The binder covers a patch of the flavin prenyltransferase UbiX, from a Chloroflexota bacterium, where helical surfaces adjoin exposed loops. The patch mixes acidic, basic and hydrophobic side chains, and the binder is an 82-residue miniprotein with three helices.

Target sequence: MTNQPGLVIAVSGASGAVLTNATVHQLLKFKIPLEIVCSDYGELMWKQETDERFRDAIARWSDLGDIRVHRPDNVAAPIASGSFPTRGMAVIPCSMATVGAIASGAGHNLLHRAADVTLKEKRPLVLVPRETPLSLIHLRNLTTLAEAGATILPPDPAFYLRPQSLDDVVEALATRILYALRVVPEIDAEHAWTGANN

Starting binder sequence: GPVNFDEDPGFSEASKQALRGEDLEALRADLRYYKRELRNFRRLLKQVPPDSDEGEFLRLRIERTKARIAALEEIIAEKENS

Co-folded model of the target and the binder:
């Protein structure tokens, strides 16, 4: 009955489609409506990395829950306005070009504009940058966004959880992203560090 | 239903109206952004086989970006003549 604000999920042109998929699956299990935008480079990278088109992923996710897809050139979309309520935004994965565009405050496409809105409305902004090595310019841009209140959440494996597969790594990272988006009020015991003196 | 990614017009009319509300400096920054994107897509197109799925995708994006550039140039010209 009650309409809850949804989340903005953005995809840019970096490696990490498997993490995007896992994160969307976990969010839809919580019945959270998703506002999805994928950059042109994000679509190209998705096809190259997964051998499916991004629209095929959209079709699968639409069977699991409430999603709405926005073109990156639709600068009039609701998520480009602070008056449209959201619970926050995640960019998964986040390219360094996207980091740079957000850090400069120059919101050219819908993805950039939605991130700017998220920051100025003081909603959680989670950036999942996948880039190695990082240049000094990359680090400065990431610093700017951290100072602006974004959570910088690179997809580093949680080795202390003793994962047995890539799936274990990916699922743990997705759960951490849900925590950063304030969907999960605490990390469950399977993913929590209990404070061993080792 | 499925979205036809092969038929991708430039800016929607709603987006053009939103853009007309921006000042000239913001519009010029948008124009520089799309011109850079066009150069990048053209460079990438030269790096893929001509008959590949990637080639077809890039050609569509080039045409879409050209349409966006043309629309921004028209909007800028309108505001410069006001």
């Amino acid at each position: 009955m009650t309409n809850q604000p949804g989340l903005v999920i953005a995809v840019s042109g970096a490696s990490g489609a498997v993490l995007t998929n896992a994160t969307v699956h976990q969010l839809l299990k919580f019945k959270i409506p998703l506002e999805i935008v994928c950059s042109d480079y994000g679509e190209l990278m998705w096809k190259q990395e997964t051998d499916e088109r991004f629209r095929d992923a959209i079709a699968r996710w639409s069977d699991l829950g409430d999603i709405r897809v926005h073109r990156p050139d639709n600068v009039a979309a609701p998520i480009a306005s602070g008056s449209f309520p959201t619970r926050g935004m995640a960019v998964i994965p986040c390219s360094m070009a996207t980091v740079g565009a957000i850090a400069s405050g120059a919101g050219h496409n819908l993805l950039h504009r939605a991130a700017d809105v998220t920051l100025k409305e003081k909603r959680p902004l989670v950036l999942v940058p996948r880039e190695t090595p990082l240049s000094l310019i990359h680090l400065r841009n990431l610093t700017t966004l951290a100072e602006a209140g974004a959570t910088i959440l690179p997809p580093d494996p949680a080795f202390y959880l003793r994962p047995q597969s890539l799936d274990d790594v990916v699922e743990a990272l997705a759960t951490r992203i849900l925590y950063a988006l304030r969907v999960v009020p605490e990390i469950d015991a399977e993913h929590a560090w209990t404070g061993a003196n080792n | 239903g499925p979205v036809n990614f092969d038929e991708d017009p430039g800016f929607s009319e709603a987006s053009k109206q939103a853009l007309r509300g921006e000042d000239l400096e913001a519009l010029r920054a948008d124009l520089r952004y799309y011109k850079r994107e066009l150069r990048n897509f053209r460079r990438l197109l030269k790096q893929v086989p001509p008959d590949s799925d990637e080639g077809e995708f890039l050609r569509l994006r080039i045409e879409r970006t050209k349409a966006r550039i043309a629309a921004l140039e028209e909007i800028i010209a309108e505001k410069e003549n006001s």

All structures and binding outcomes here are predictions, with no experimental measurement behind them. Every replacement is made in the binder, and each variant is compared with the template, meaning the best design up to that point.

Q: What is F5Y+F11R+N40L predicted to do to the interaction with the target?

A: It is predicted to loosen it greatly. In the template, the binder's opening loop rests F5 against target E43 and R55, and F11 against target D73, while N40 in helix 2 only grazes target Y41. The variant cannot be placed on the target with confidence, so its contacts are unknown. Trading an aromatic ring for a flexible, charged arginine could unsettle the loop, but no single replacement can be blamed. The template stays.

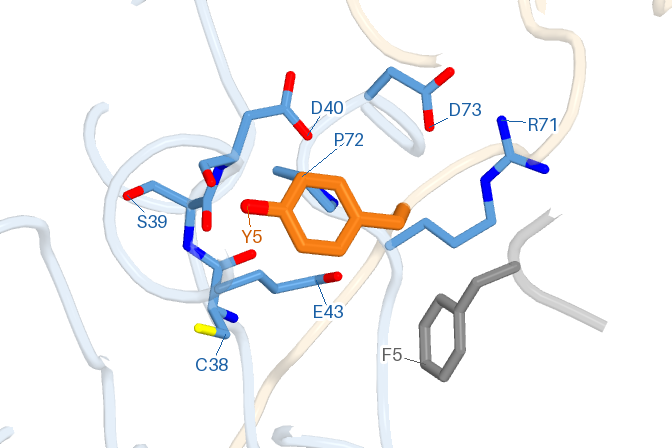
F5Y, with the variant laid onto the earlier pose, showing the old side chain in gray, the new one in orange and target residues, including D40, E43, R71 and D73, in blue. Only one of the repeated predictions is pictured each time, with dashes for its possible hydrogen bonds; only those that persist from model to model count as bonds in the text.

Q: Is the A18V variant predicted to bind the target more strongly?

A: Yes, it appears to bind more strongly. A18, in helix 1, hardly reaches target V75, whereas valine packs against both V75 and A76. Its extra methyl groups probably fill space beside this small hydrophobic patch. The gain comes even though binder R68 loses its salt bridge to target D40. A18V is carried into the template.

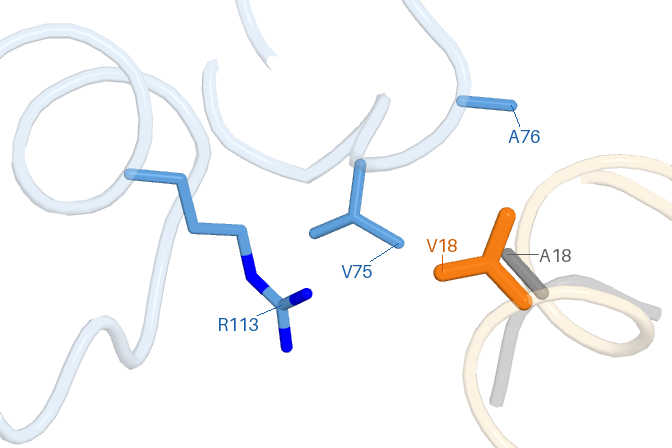
A18V, with target V75, A76 and R113.

Q: Does L19Y bring about stronger predicted binding than that of the template?

A: No, predicted binding weakens sharply. L19, in helix 1, packs against target V75, and with tyrosine there the model finds no reliable pose. One possibility is that the polar hydroxyl is poorly accommodated in these hydrophobic surroundings, though there are no new contacts to confirm it. The template keeps leucine.

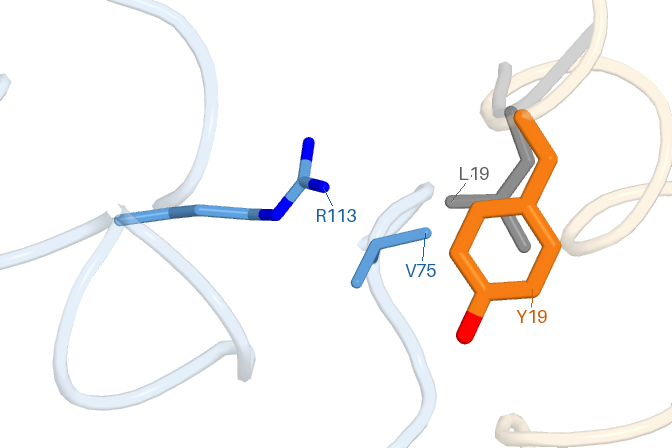
L19Y, with the variant laid onto the earlier pose, near target V75 and R113.

Q: If we introduced P49E, should we expect the binder to improve?

A: No, expect no meaningful change. Position 49 lies in the loop between helices 2 and 3, where neither proline nor glutamate makes lasting contact with the target. The added charge thus has no evident partner. Elsewhere, binder F5 slips off target E43 at no apparent cost. P49E is not kept.

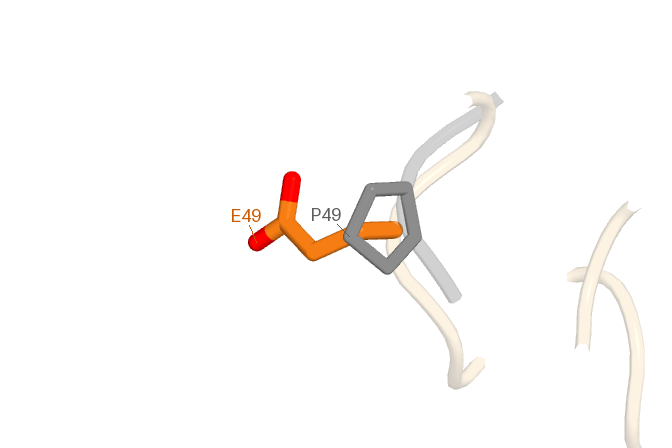
P49E, with no target residue close enough to be drawn.

Q: What does F41L do to the modelled interaction?

A: It loosens it. Binder F41, in helix 2, lies against target D40 and Y41, while leucine makes only glancing contact with that tyrosine. Both side chains are hydrophobic, so the likely loss is the reach and broad face of the ring. Binder R68 regains its salt bridge to target D40, but this does not make up the difference. Phenylalanine stays.

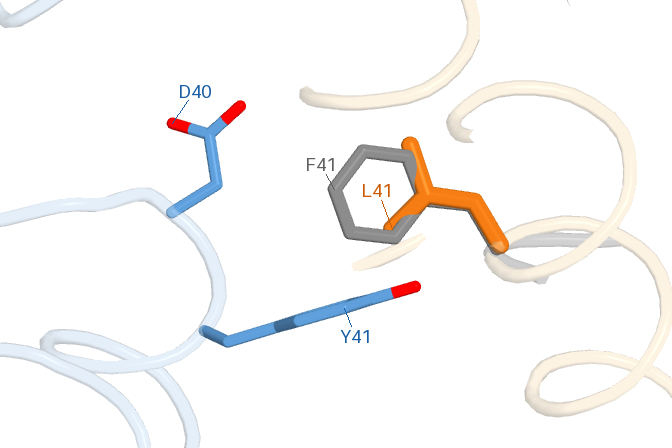
F41L, with target D40 and Y41.

Q: Is the F5L+E7S+S15D variant predicted to bind more strongly?

A: No, it appears to bind more weakly. In the opening loop, leucine at 5 keeps the contact with target E43 but loses R55, and serine at 7 gives up glutamate's faint contact with target R71. Binder D6 also comes near target E43, bringing negative charges together.

In helix 1, S15 hydrogen-bonds to target N74 and the backbone of V75. Aspartate instead packs against both, hydrogen-bonds to the backbone of V75 and A76, and forms a salt bridge with target R71. Losses in the loop may outweigh these favorable-looking contacts, but the effects cannot be separated here. The template is unchanged.

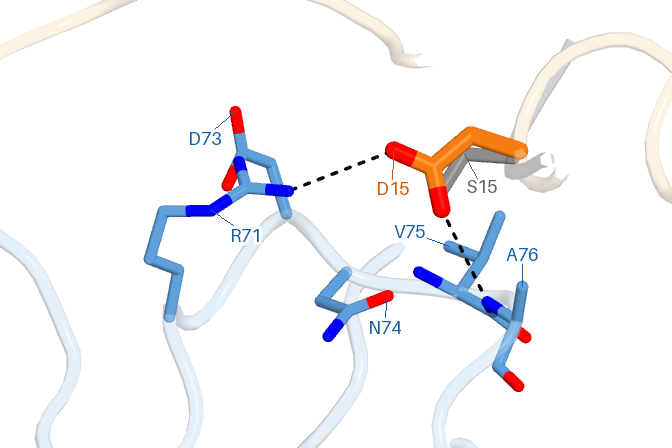
S15D, with target R71, D73, N74, V75 and A76.

Q: Does D53G bring about stronger computed binding than the template's?

A: No, computed binding falls steeply. D53, near the start of helix 3, lies against target K47 and forms a salt bridge with it. Glycine has no side chain to do either, and its flexibility may also destabilize the helix.

Other contacts shift too. Binder V3 leaves target V69, binder D30 loses its hydrogen bond to target H108, and binder E37 approaches the like-charged target D40. New packing of binder Y33 on target N109 and binder N40 on target Y41 does not compensate. Aspartate is retained.

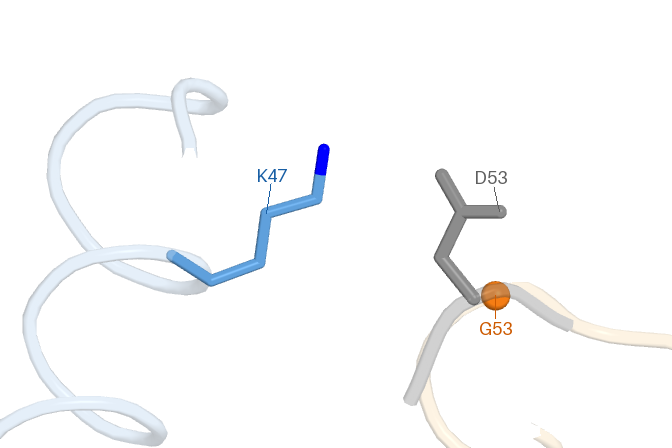
D53G, with target K47.

Q: If we introduced S15M, should we expect an improvement?

A: No, expect a large decline. The small serine in helix 1 hydrogen-bonds to target N74 and the backbone of V75, and the methionine variant yields no trustworthy pose. Methionine is longer and a poor hydrogen-bonding partner, so it probably crowds the target loop while leaving its polar groups unsatisfied. The replacement is dropped.

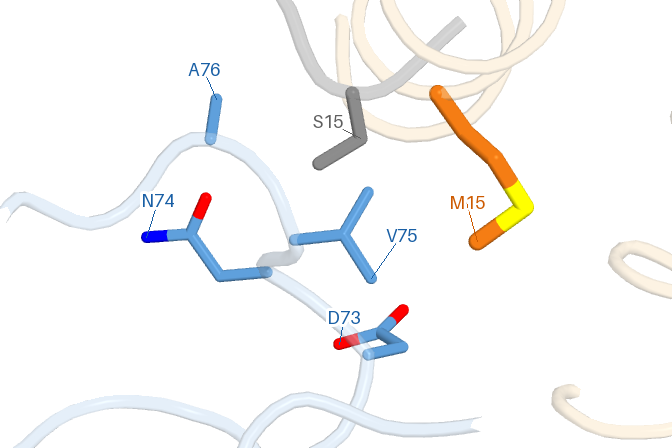
S15M, with the variant laid onto the earlier pose, beside target D73, N74, V75 and A76.

Q: What is S15D+L19F+Q47M predicted to do to the interaction?

A: It is predicted to tighten it. Aspartate at 15 again packs against target N74 and V75 and hydrogen-bonds to the backbone of V75 and A76. Phenylalanine at 19 packs on target V75, as leucine does. Position 47, in helix 2, stays clear of the target as either glutamine or methionine. Elsewhere, binder E37 gains a hydrogen bond to target Y41, and binder F11 loses contact with target D73.

The contrast with L19Y suggests that a ring can fit at 19 and that the hydroxyl is the difficulty, although the accompanying residues differ. No replacement can take sole credit, and all three enter the template.

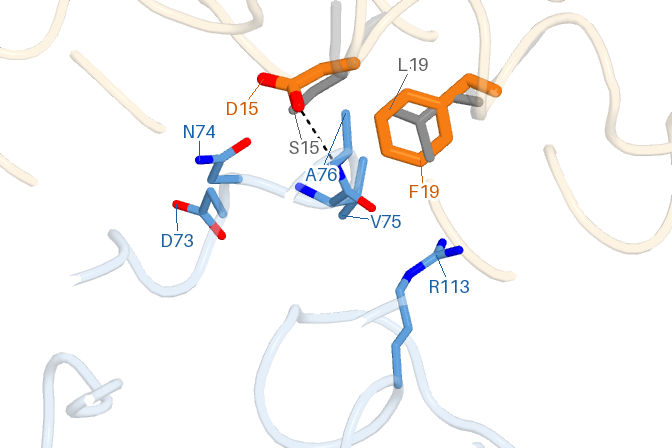
S15D and L19F, with target D73, N74, V75, A76 and R113.

Q: Is the F5E+D15Y+N40W variant predicted to bind more strongly?

A: No, it appears to bind far more weakly, and in a different pose. In the template, F5 rests on target R55, D15 holds the target backbone at V75 and A76, and N40 hydrogen-bonds to target Y41. In the variant, glutamate at 5 packs on target Y41 and A97 and hydrogen-bonds to S95. Tyrosine at 15 lands on target L44, and tryptophan at 40 has no persistent partner.

These contacts reflect a displaced binder. Bulk at 15 is a plausible cause, given S15M, but the other replacements may contribute. None is kept.

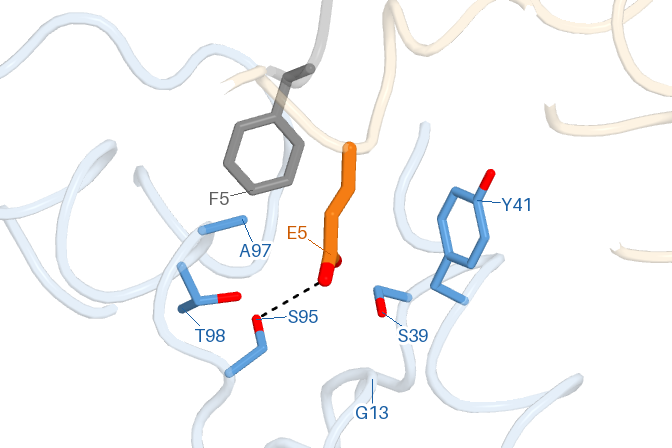
F5E, with the old binder laid onto the new pose, near target Y41, S95 and A97.

Q: Does V3D+N4W+R61N bring about stronger predicted binding than the template's?

A: No, predicted binding is much weaker. In the opening loop, V3 packs against target V69 and R71, while N4 has no regular contact. R61, in helix 3, lies against target D40 and forms a salt bridge with it. The variant has no dependable pose. Removing a hydrophobic contact, adding a bulky ring and losing a charge pair could each matter, and their shares are unknown. The template stands.

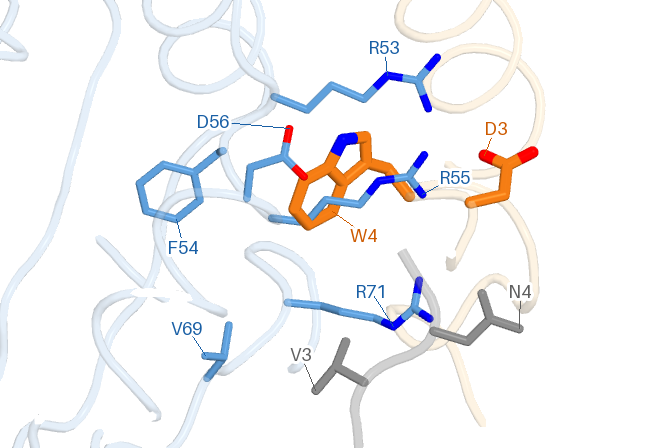
N4W and V3D, with the variant laid onto the earlier pose, near target R55, V69 and R71.

Q: If we introduced R68N, should we expect the binder to improve?

A: Yes, improvement is expected. R68, in helix 3, packs against target D73 and forms a salt bridge with it, whereas the shorter, neutral asparagine makes a hydrogen bond to the same residue. Binder R64 now pairs with target D40 and moves away from the positively charged target R71, and binder F11 returns to target D73.

Removing an arginine may relieve crowding of positive charge and let its neighbors settle. Giving up a salt bridge can therefore accompany a predicted gain. R68N joins the template.

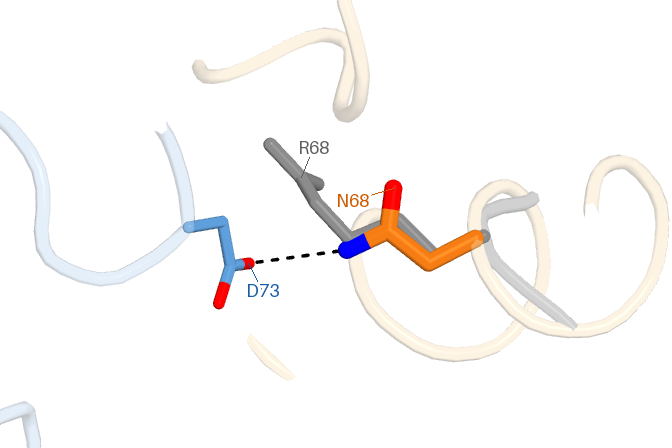
R68N, with target D73.

Q: What does D8T do to the modelled interaction?

A: Nothing notable; the interaction holds. D8, in the opening loop, forms a salt bridge with target R71 in the starting design but only brushes it in this template, so threonine has little to lose by making no steady contact. Binder R64 gives up its salt bridge to target D40 and settles against the like-charged target R71. The absence of a penalty cautions against crediting R64 alone for the R68N result. D8 stays.

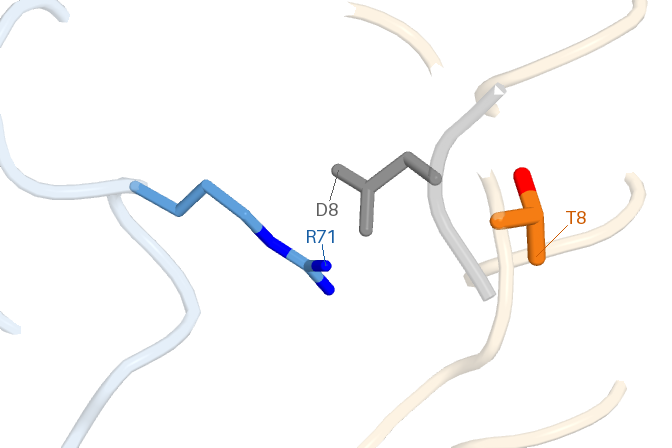
D8T, with target R71.

Q: Is the A14Y variant predicted to bind more strongly?

A: No, it appears comparable. Alanine and tyrosine at this helix 1 position both just skim target A76, so the ring seems to find room without finding a surface to pack against. A new backbone hydrogen bond between binder N4 and target R71 brings no clear benefit. The template keeps alanine.

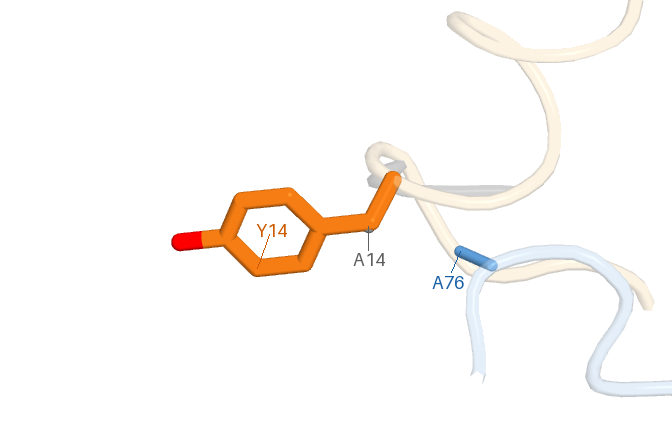
A14Y, with target A76.

Q: Does D15S bring about stronger predicted binding than the template's?

A: No, predicted binding roughly matches it. Aspartate's packing and backbone hydrogen bonds give way to serine's hydrogen bonds with target N74 and the V75 backbone. Elsewhere, the salt bridges from binder D30 to target R113 and from binder R64 to target D73 disappear, as does binder Y33's packing on target N109, and R64 nears target R71. These shifts have no evident net cost.

Either small polar residue seems to serve at 15. This hints that the gain from S15D+L19F+Q47M owes more to the other replacements, although neither is tested alone. Aspartate remains.

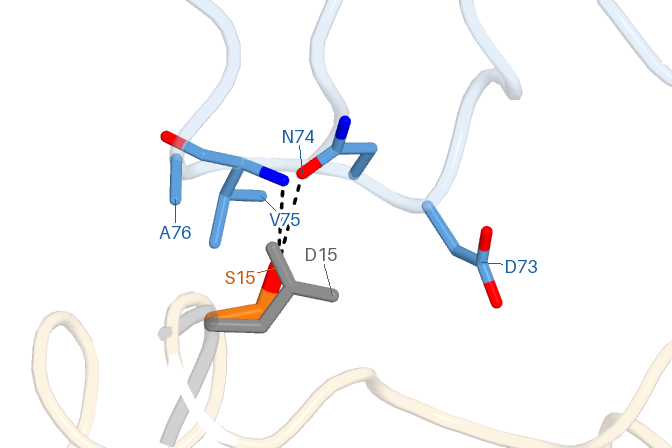
D15S, with target D73, N74, V75 and A76.

The best design overall carries S15D+A18V+L19F+Q47M+R68N. It is predicted to bind far better than the starting design, with a confidently modelled interface.

Final binder sequence: GPVNFDEDPGFSEADKQVFRGEDLEALRADLRYYKRELRNFRRLLKMVPPDSDEGEFLRLRIERTKANIAALEEIIAEKENS

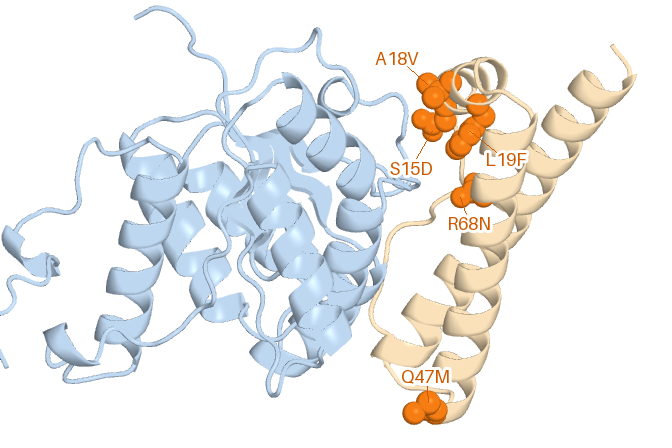
The whole final complex, with the target in pale blue, the binder in pale orange and the side chains that differ from the start as orange spheres.

Against the target loop from N74 to A76, the predictions favor a small hydrogen-bonding residue at binder position 15, either serine or aspartate. Beside it they favor hydrophobic packing on target V75, from valine at 18 and phenylalanine or leucine at 19.

Along the target's helical surface, they favor phenylalanine at binder 41 against target D40 and Y41, and aspartate at binder 53 opposite target K47. At binder 68, neutral asparagine is preferred to arginine as a partner for target D73.

Other modelled contacts are never tested individually. Binder R61 and R64 pair with the acidic patch formed by target D40, E43 and D73, and binder E22 and D30 pair with target R113. Binder Y33 packs on target H108, N109 and H112, binder E37 and N40 hydrogen-bond to target Y41, and binder F57 covers target D40, E43 and L44.

The predictions argue against bulky residues at binder 15, tyrosine at 19, leucine at 41 and glycine at 53. They show little to gain from the replacements tried at 8, 14 and 49, where the side chains have little or no contact with the target.